A binder for this site on a response regulator receiver domain-containing protein from Novosphingobium faces a mixed chemical problem. A helix exposes tryptophan and methionine, acidic side chains lie close by, and a loop near the N-terminus offers both nonpolar side chains and backbone hydrogen-bonding groups. Covering nonpolar surface is generally favorable, but polar groups stripped of water need new partners.

Target sequence: MQFWAFVSSVPAILVVDDEVLIAWNLAMDLESMGAEVIGPFHSLDDALAGVADVTPTLAVLDINLHDRKVWPLAEVLSERGVPMLFVSADIDHGHIAARFPSARKVQKPISAAELKRHVSEMTASTLG

Starting design, a 64-residue minibinder with two helices: SSIEQYLAILSYLLRLRREARRRYERAVREGDEREARRANNEYFLYRDMYFQAYAILRAKLARQ

The predicted pose of the binder on its target:
Amino acid sequence: MQFWAFVSSVPAILVVDDEVLIAWNLAMDLESMGAEVIGPFHSLDDALAGVADVTPTLAVLDINLHDRKVWPLAEVLSERGVPMLFVSADIDHGHIAARFPSARKVQKPISAAELKRHVSEMTASTLG
Amino acid sequence: SSIEQYLAILSYLLRLRREARRRYERAVREGDEREARRANNEYFLYRDMYFQAYAILRAKLARQ
């Protein structure tokens, strides 16, 4: 029974948002879909530390983390080939298009249904 | 506050689950089937505990 539910089949999804309760709601929505959440993290530095020794299957990222932009983390994830979904109240379409052309973008708020659709589409080819 | 305490509990359970995942991965690399099964079971146990703790947090938030 539980013998065939293997850890290796559980996608690991990074969640970063400086709004604590929003971050936990995102994490819970993803967990209910069968993912393992890395985080949620509420600051750029915590998120960078949290992925130092693990590569997520995909990432769900706010752009503004207090007074910092998420870009240093996004660069690290992009270099590792990690698909990214930016979920933010303030979407910088030009910057994302120039630096992260394959990333997805959703303006806050995001519904659980929208989150599920994006994540399912992003993981369909990677989960095999 | 009570909310902060529950967030700390959620974080702790996720840390335990992450450690179980690391143990699982190590056991698989080393061919330790018995430890791999043990770590796998603990991973999903901590996930279930996490879901239960989150349900309590949601109930507390709904009262505010």

All structures and effects described here come from computation, and none has been measured in the laboratory. Each candidate carries one or more swaps in the binder and is compared with the best design so far, from which it is made.

## Candidate 1: Arg17Lys

The swap Arg17Lys, in helix 1, has a negative predicted effect. Arg17 forms a salt bridge with target Glu31 and lies against target Glu36. Lysine keeps the charge, but it cannot be placed reliably in the model, so no contacts are available to explain the result. The starting design is retained.

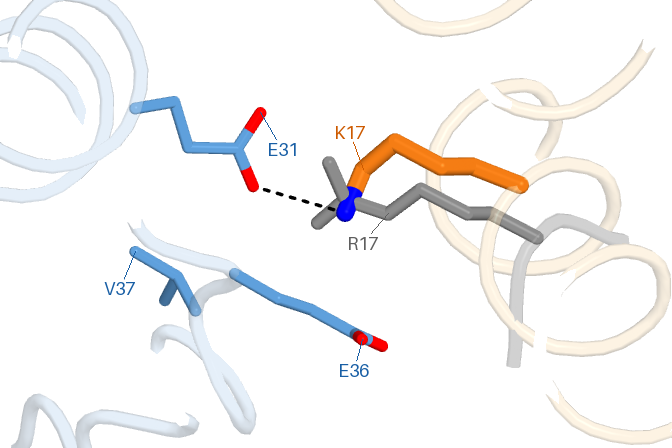
Arg17Lys beside target Glu31, Glu36 and Val37, with the old side chain in gray, the new one in orange and target residues in blue. Here and below, any dashes link polar atoms that lie close in one sampled model; the description keeps to bonds found in a majority of the models.

## Candidate 2: Tyr54Met

For Tyr54Met, in helix 2, the predicted effect is strongly positive. Both side chains rest on target Met28. Elsewhere, binder Arg58 gains contact with Met28 and a salt bridge to target Asp29, and binder Arg18 pairs with target Glu36, while some contacts with target Val7 and Val10 disappear. The slimmer, flexible methionine may let this end of the helix settle against the target. The swap is carried forward.

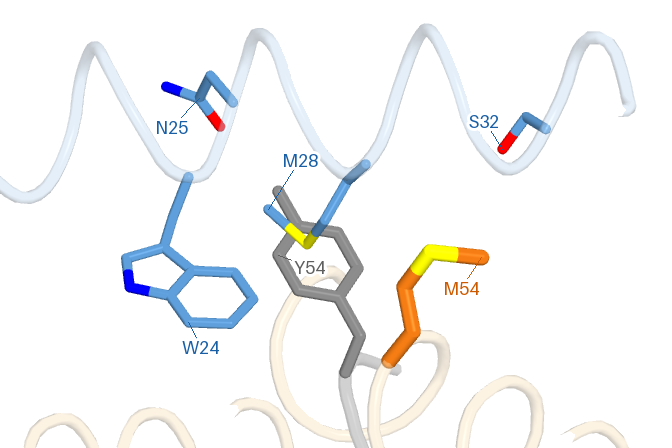
Tyr54Met with target Trp24, Asn25, Met28 and Ser32.

## Candidate 3: Asp48Ala

Asp48Ala, also in helix 2, gives a positive predicted effect. Neither residue touches the target consistently, so the benefit is probably indirect, perhaps reflecting alanine's preference for helices or the removal of negative charge from a binder facing an acidic site. Binder Asn40 gains hydrogen bonds to the target backbone at Ala5 and Val7, and binder Arg21 gains one at Ser8, although the Arg18 salt bridge is lost. The best design so far now carries Asp48Ala/Tyr54Met.

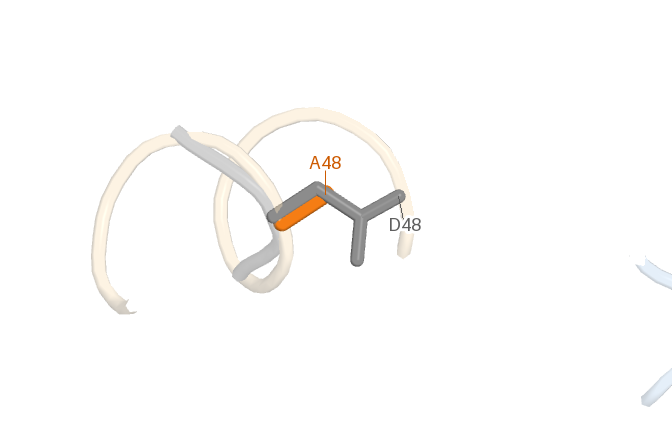
Asp48Ala, with no target residue near enough to be drawn.

## Candidate 4: Arg21Lys/Phe44Asp

With Arg21Lys/Phe44Asp, one swap in each helix, the predicted effect is strongly negative. Lys21 preserves the contact with target Val7 and the salt bridge to target Glu36, but not the backbone bond at Ser8. Phe44 covers target Ala5, Phe6 and Val7, whereas Asp44 makes no lasting contact, and binder Asn40 also lets go of this loop. A carboxylate seems ill suited to that nonpolar patch, though the cost cannot be divided between the swaps. Neither is kept.

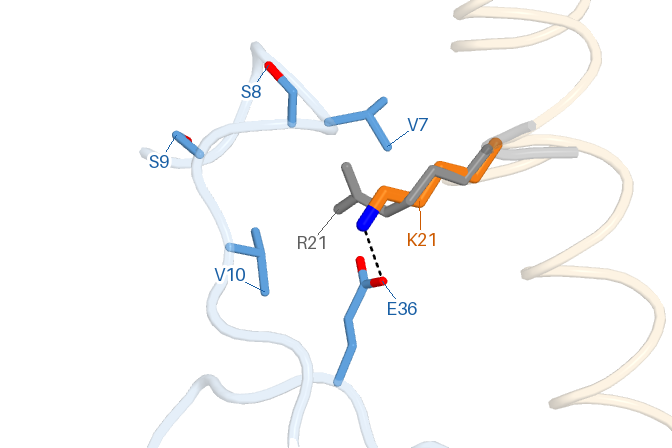
Arg21Lys with target Val7, Ser8, Ser9, Val10 and Glu36.

## Candidate 5: Leu10Tyr/Phe51Leu

Leu10Tyr/Phe51Leu has a large negative predicted effect and is discarded. Position 10 in helix 1 still meets target Trp24, and position 51 in helix 2 still meets target Glu31. Binder Ser11 loses its contact with Trp24 and binder Arg21 its bond to target Ser8, while packing against target Val10 increases. These mixed changes do not reveal which swap is responsible.

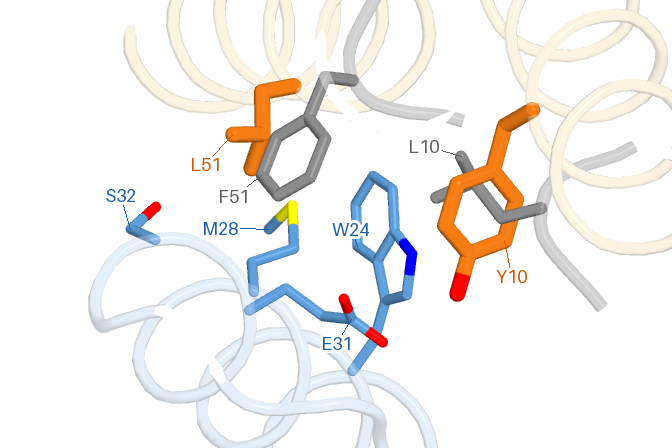
Leu10Tyr/Phe51Leu with target Trp24, Met28, Glu31 and Ser32.

## Candidate 6: Phe44Leu/Leu61Tyr

The predicted effect of Phe44Leu/Leu61Tyr, both in helix 2, is strongly negative. Of the target loop residues under Phe44, leucine reaches only Ala5, and binder Asn40 loses its backbone bonds. Leu61 only grazes target Asn25 and Met28, and Tyr61 finds no steady partner. New contacts with target Trp4 suggest a rearranged loop, but this pair alone cannot assign the loss to either swap. Both are dropped.

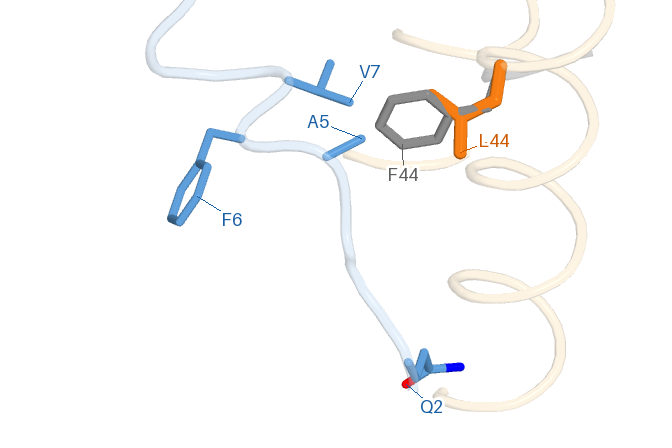
Phe44Leu with target Gln2, Ala5, Phe6 and Val7.

## Candidate 7: Arg58Ile

Arg58Ile, near the end of helix 2, is negative in its predicted effect and is not kept. Arg58 lies along target Met28 and pairs with target Asp29. Isoleucine touches target Trp24, Asn25 and Met28 but cannot form the salt bridge. The binder shifts, and its Leu7, Ser11 and Leu14 all leave Trp24. A new salt bridge from binder Arg47 to target Glu31 apparently does not compensate.

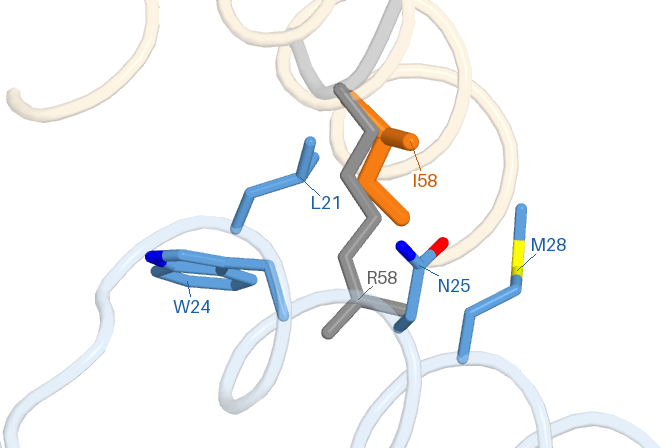
Arg58Ile with target Leu21, Trp24, Asn25 and Met28, the old binder superimposed on the new pose.

## Candidate 8: Tyr43Phe/Arg58Val

Combining two helix 2 swaps in Tyr43Phe/Arg58Val produces a strongly negative predicted effect. Phe43 keeps tyrosine's packing against target Val7 and Glu36 and adds Val10, but lacks the hydroxyl that bonds to Glu36. Val58 contacts target Trp24 and Met28 and gives up the bridge to Asp29, and the binder again moves. Each swap removes a polar link, and either loss could contribute. The pair is set aside.

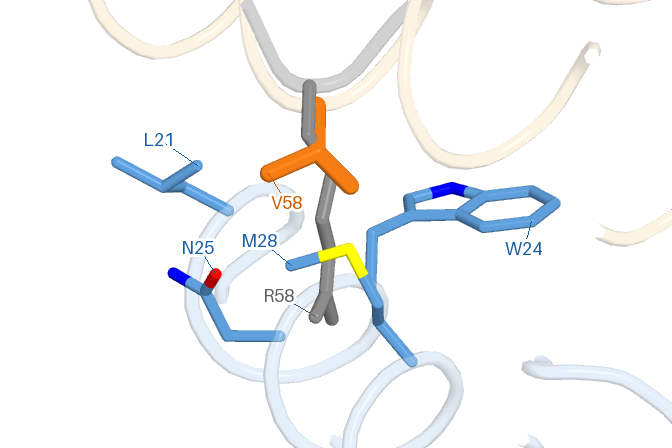
Arg58Val near target Leu21, Trp24, Asn25 and Met28, with the old binder overlaid on the new pose.

## Candidate 9: Phe44Leu

On its own, Phe44Leu has a strongly negative predicted effect. Leu44 holds no steady contact where the ring spans target Ala5, Phe6 and Val7. Binder Asn40 loses Ala5 and Phe6 and touches target Phe3, while binder Tyr24 engages target Trp4. The broad aromatic face may hold the loop in position for neighboring hydrogen bonds. This swap could account for candidate 6 without any help from Leu61Tyr, and Phe44 stays.

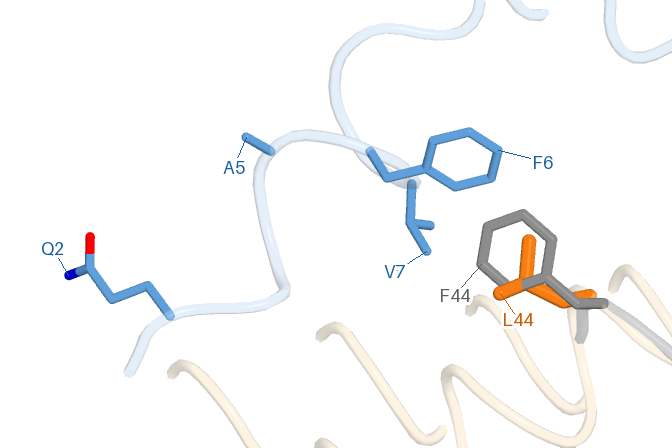
Phe44Leu beside target Gln2, Ala5, Phe6 and Val7.

## Candidate 10: Arg17Met

For Arg17Met, the predicted effect is large and negative. In the best design so far, Arg17 forms salt bridges with both Glu31 and Glu36 of the target. Methionine is long but uncharged and merely brushes Glu31, and the binder changes position. Leaving the glutamates without this positive partner is a likely cost, and the swap is rejected.

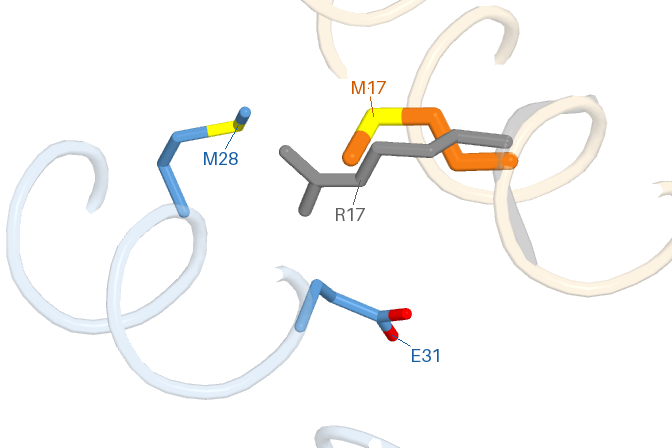
Arg17Met with target Met28 and Glu31, the old binder superimposed on the new pose.

## Candidate 11: Leu10Tyr

Leu10Tyr alone gives a strongly negative predicted effect and is not retained. Tyrosine keeps leucine's contact with target Trp24 and adds target Met28, yet binder Ser11 leaves Trp24 and binder Arg21 loses its bond to target Ser8, as in candidate 5. The larger ring may disturb the seating of helix 1. Because this swap is harmful by itself, the role of Phe51Leu remains unresolved.

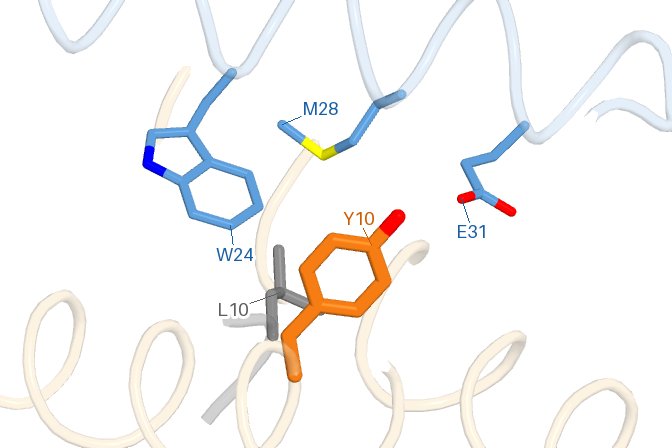
Leu10Tyr with target Trp24, Met28 and Glu31.

## Candidate 12: Asn40Leu

The predicted effect of Asn40Leu, in helix 2, is negative. Asn40 bonds to the target backbone at Ala5 and Val7 and touches target Phe6, whereas leucine contacts only target Phe3. Binder Phe44 also loses Ala5. Leucine is similar in shape but has no side-chain amide, which suggests that hydrogen bonding is what matters here. Asn40 remains.

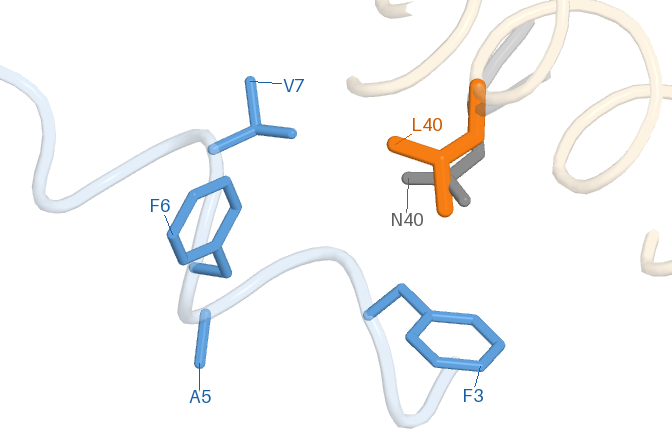
Asn40Leu with target Phe3, Ala5, Phe6 and Val7.

## Candidate 13: Arg17Lys

Arg17Lys, now made alongside Ala48 and Met54, has a strongly negative predicted effect. Like arginine, lysine bridges to target Glu31 and Glu36, and only the packing against Glu36 disappears. The contacts thus explain little of so large a loss. Arginine's flat guanidinium group may fit the two carboxylates better than a compact amine does. Arg17 is kept.

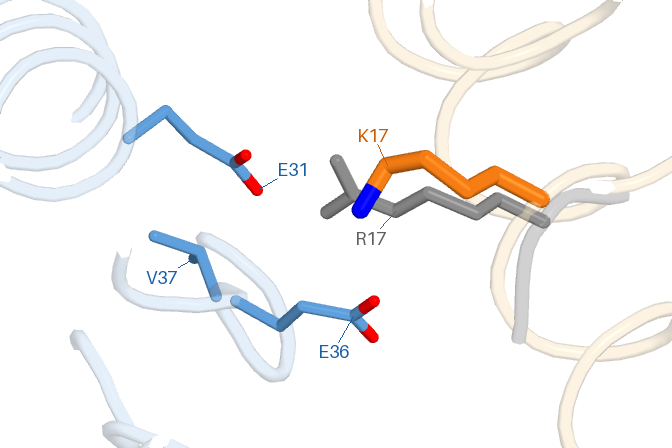
Arg17Lys with target Glu31, Glu36 and Val37.

## Candidate 14: Arg21Tyr

A strongly negative predicted effect follows from Arg21Tyr in helix 1. Tyrosine maintains the contact with target Val7 but forms neither the salt bridge to target Glu36 nor the backbone bond at target Ser8. With no contact changes elsewhere, these polar losses are the likeliest cause. The swap is discarded.

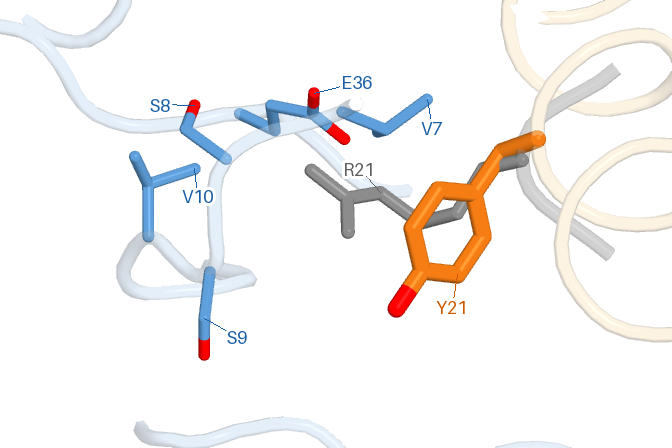
Arg21Tyr with target Val7, Ser8, Ser9, Val10 and Glu36.

## Candidate 15: Arg58Leu

With Arg58Leu, the predicted effect is strongly negative. Leucine lies against target Trp24, Asn25 and Met28, the bridge to target Asp29 is gone, and binder Ser11 and Leu14 leave Trp24. Every candidate with a branched nonpolar residue here has shifted, suggesting that Arg58 helps set the binder's position on the target helix. The arginine stays.

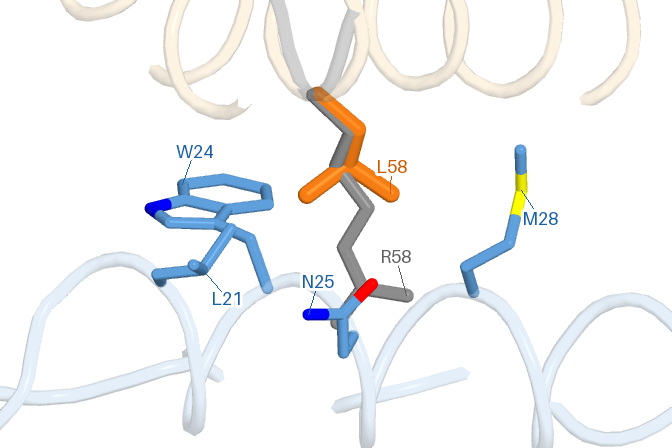
Arg58Leu with target Leu21, Trp24, Asn25 and Met28, the old binder overlaid on the new pose.

## Candidate 16: Met54Leu

Met54Leu has a large negative predicted effect and is dropped. Both residues touch target Met28, so the local contact offers no explanation. Farther away, some packing is gained, but binder Ser11, Arg21 and Asn40 lose contacts with target Trp24, Ser8 and Phe6, respectively. Since methionine outperforms both tyrosine and leucine, a flexible, unbranched chain may fit this space best.

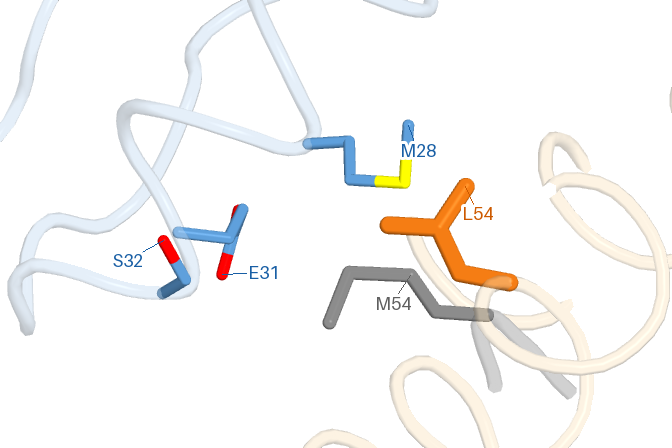
Met54Leu with target Met28, Glu31 and Ser32.

## Candidate 17: Leu7Met/Leu14Ser

For Leu7Met/Leu14Ser, both in helix 1, the predicted effect is positive. Met7 keeps leucine's contact with target Trp24 and extends to target Val20. Position 14 gives up Trp24, and its serine only skims target Val37 and Gly39. Binder Arg21 trades its backbone bond at target Ser8 for bonds at Val7 and Val10. Longer reach at position 7 or reduced bulk at position 14 could help, but neither is tested alone. Binder Ser11 leaves Trp24 here too, so losing that contact or the Ser8 bond need not be harmful. Both swaps are carried forward.

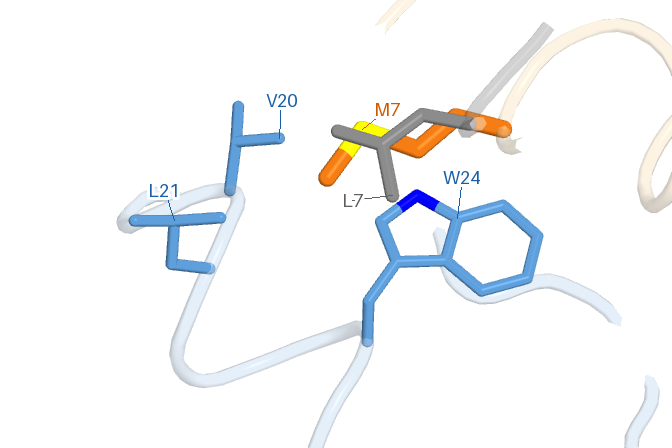
Leu7Met with target Val20, Leu21 and Trp24.

## The resulting design

The best design overall is candidate 17, carrying Leu7Met/Leu14Ser/Asp48Ala/Tyr54Met. Relative to the start, the combined predicted effect is strongly positive, and the interface is modelled with confidence.

Final sequence: SSIEQYMAILSYLSRLRREARRRYERAVREGDEREARRANNEYFLYRAMYFQAMAILRAKLARQ

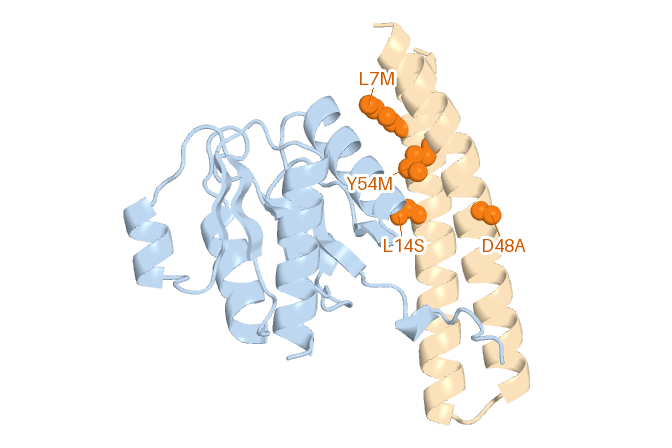
The whole final complex, with the target in pale blue, the binder in pale orange and side chains that differ from the start as orange spheres.

## What this target wants from a binder

Opposite the target's acidic residues, the predictions favor arginine: binder Arg17 pairs with Glu31, Arg21 with Glu36 and Arg58 with Asp29. Binder Tyr43 also bonds to Glu36, although its contribution is never isolated. At the target's N-terminal loop, they favor an aromatic ring at binder position 44 and a hydrogen-bonding amide at position 40. Over target Trp24 and Met28, they favor leucine at binder position 10 and methionine at 54, with Met7 and Ser14 supported only as a pair. Alanine is preferred to aspartate at position 48, despite making no steady contact.

The predictions argue against nonpolar replacements at binder positions 17, 40 and 58, tyrosine at 10, 21 or 54, and even the seemingly conservative Arg17Lys, Phe44Leu and Met54Leu. In these models, added nonpolar contact does not make up for removing the binder's polar anchors.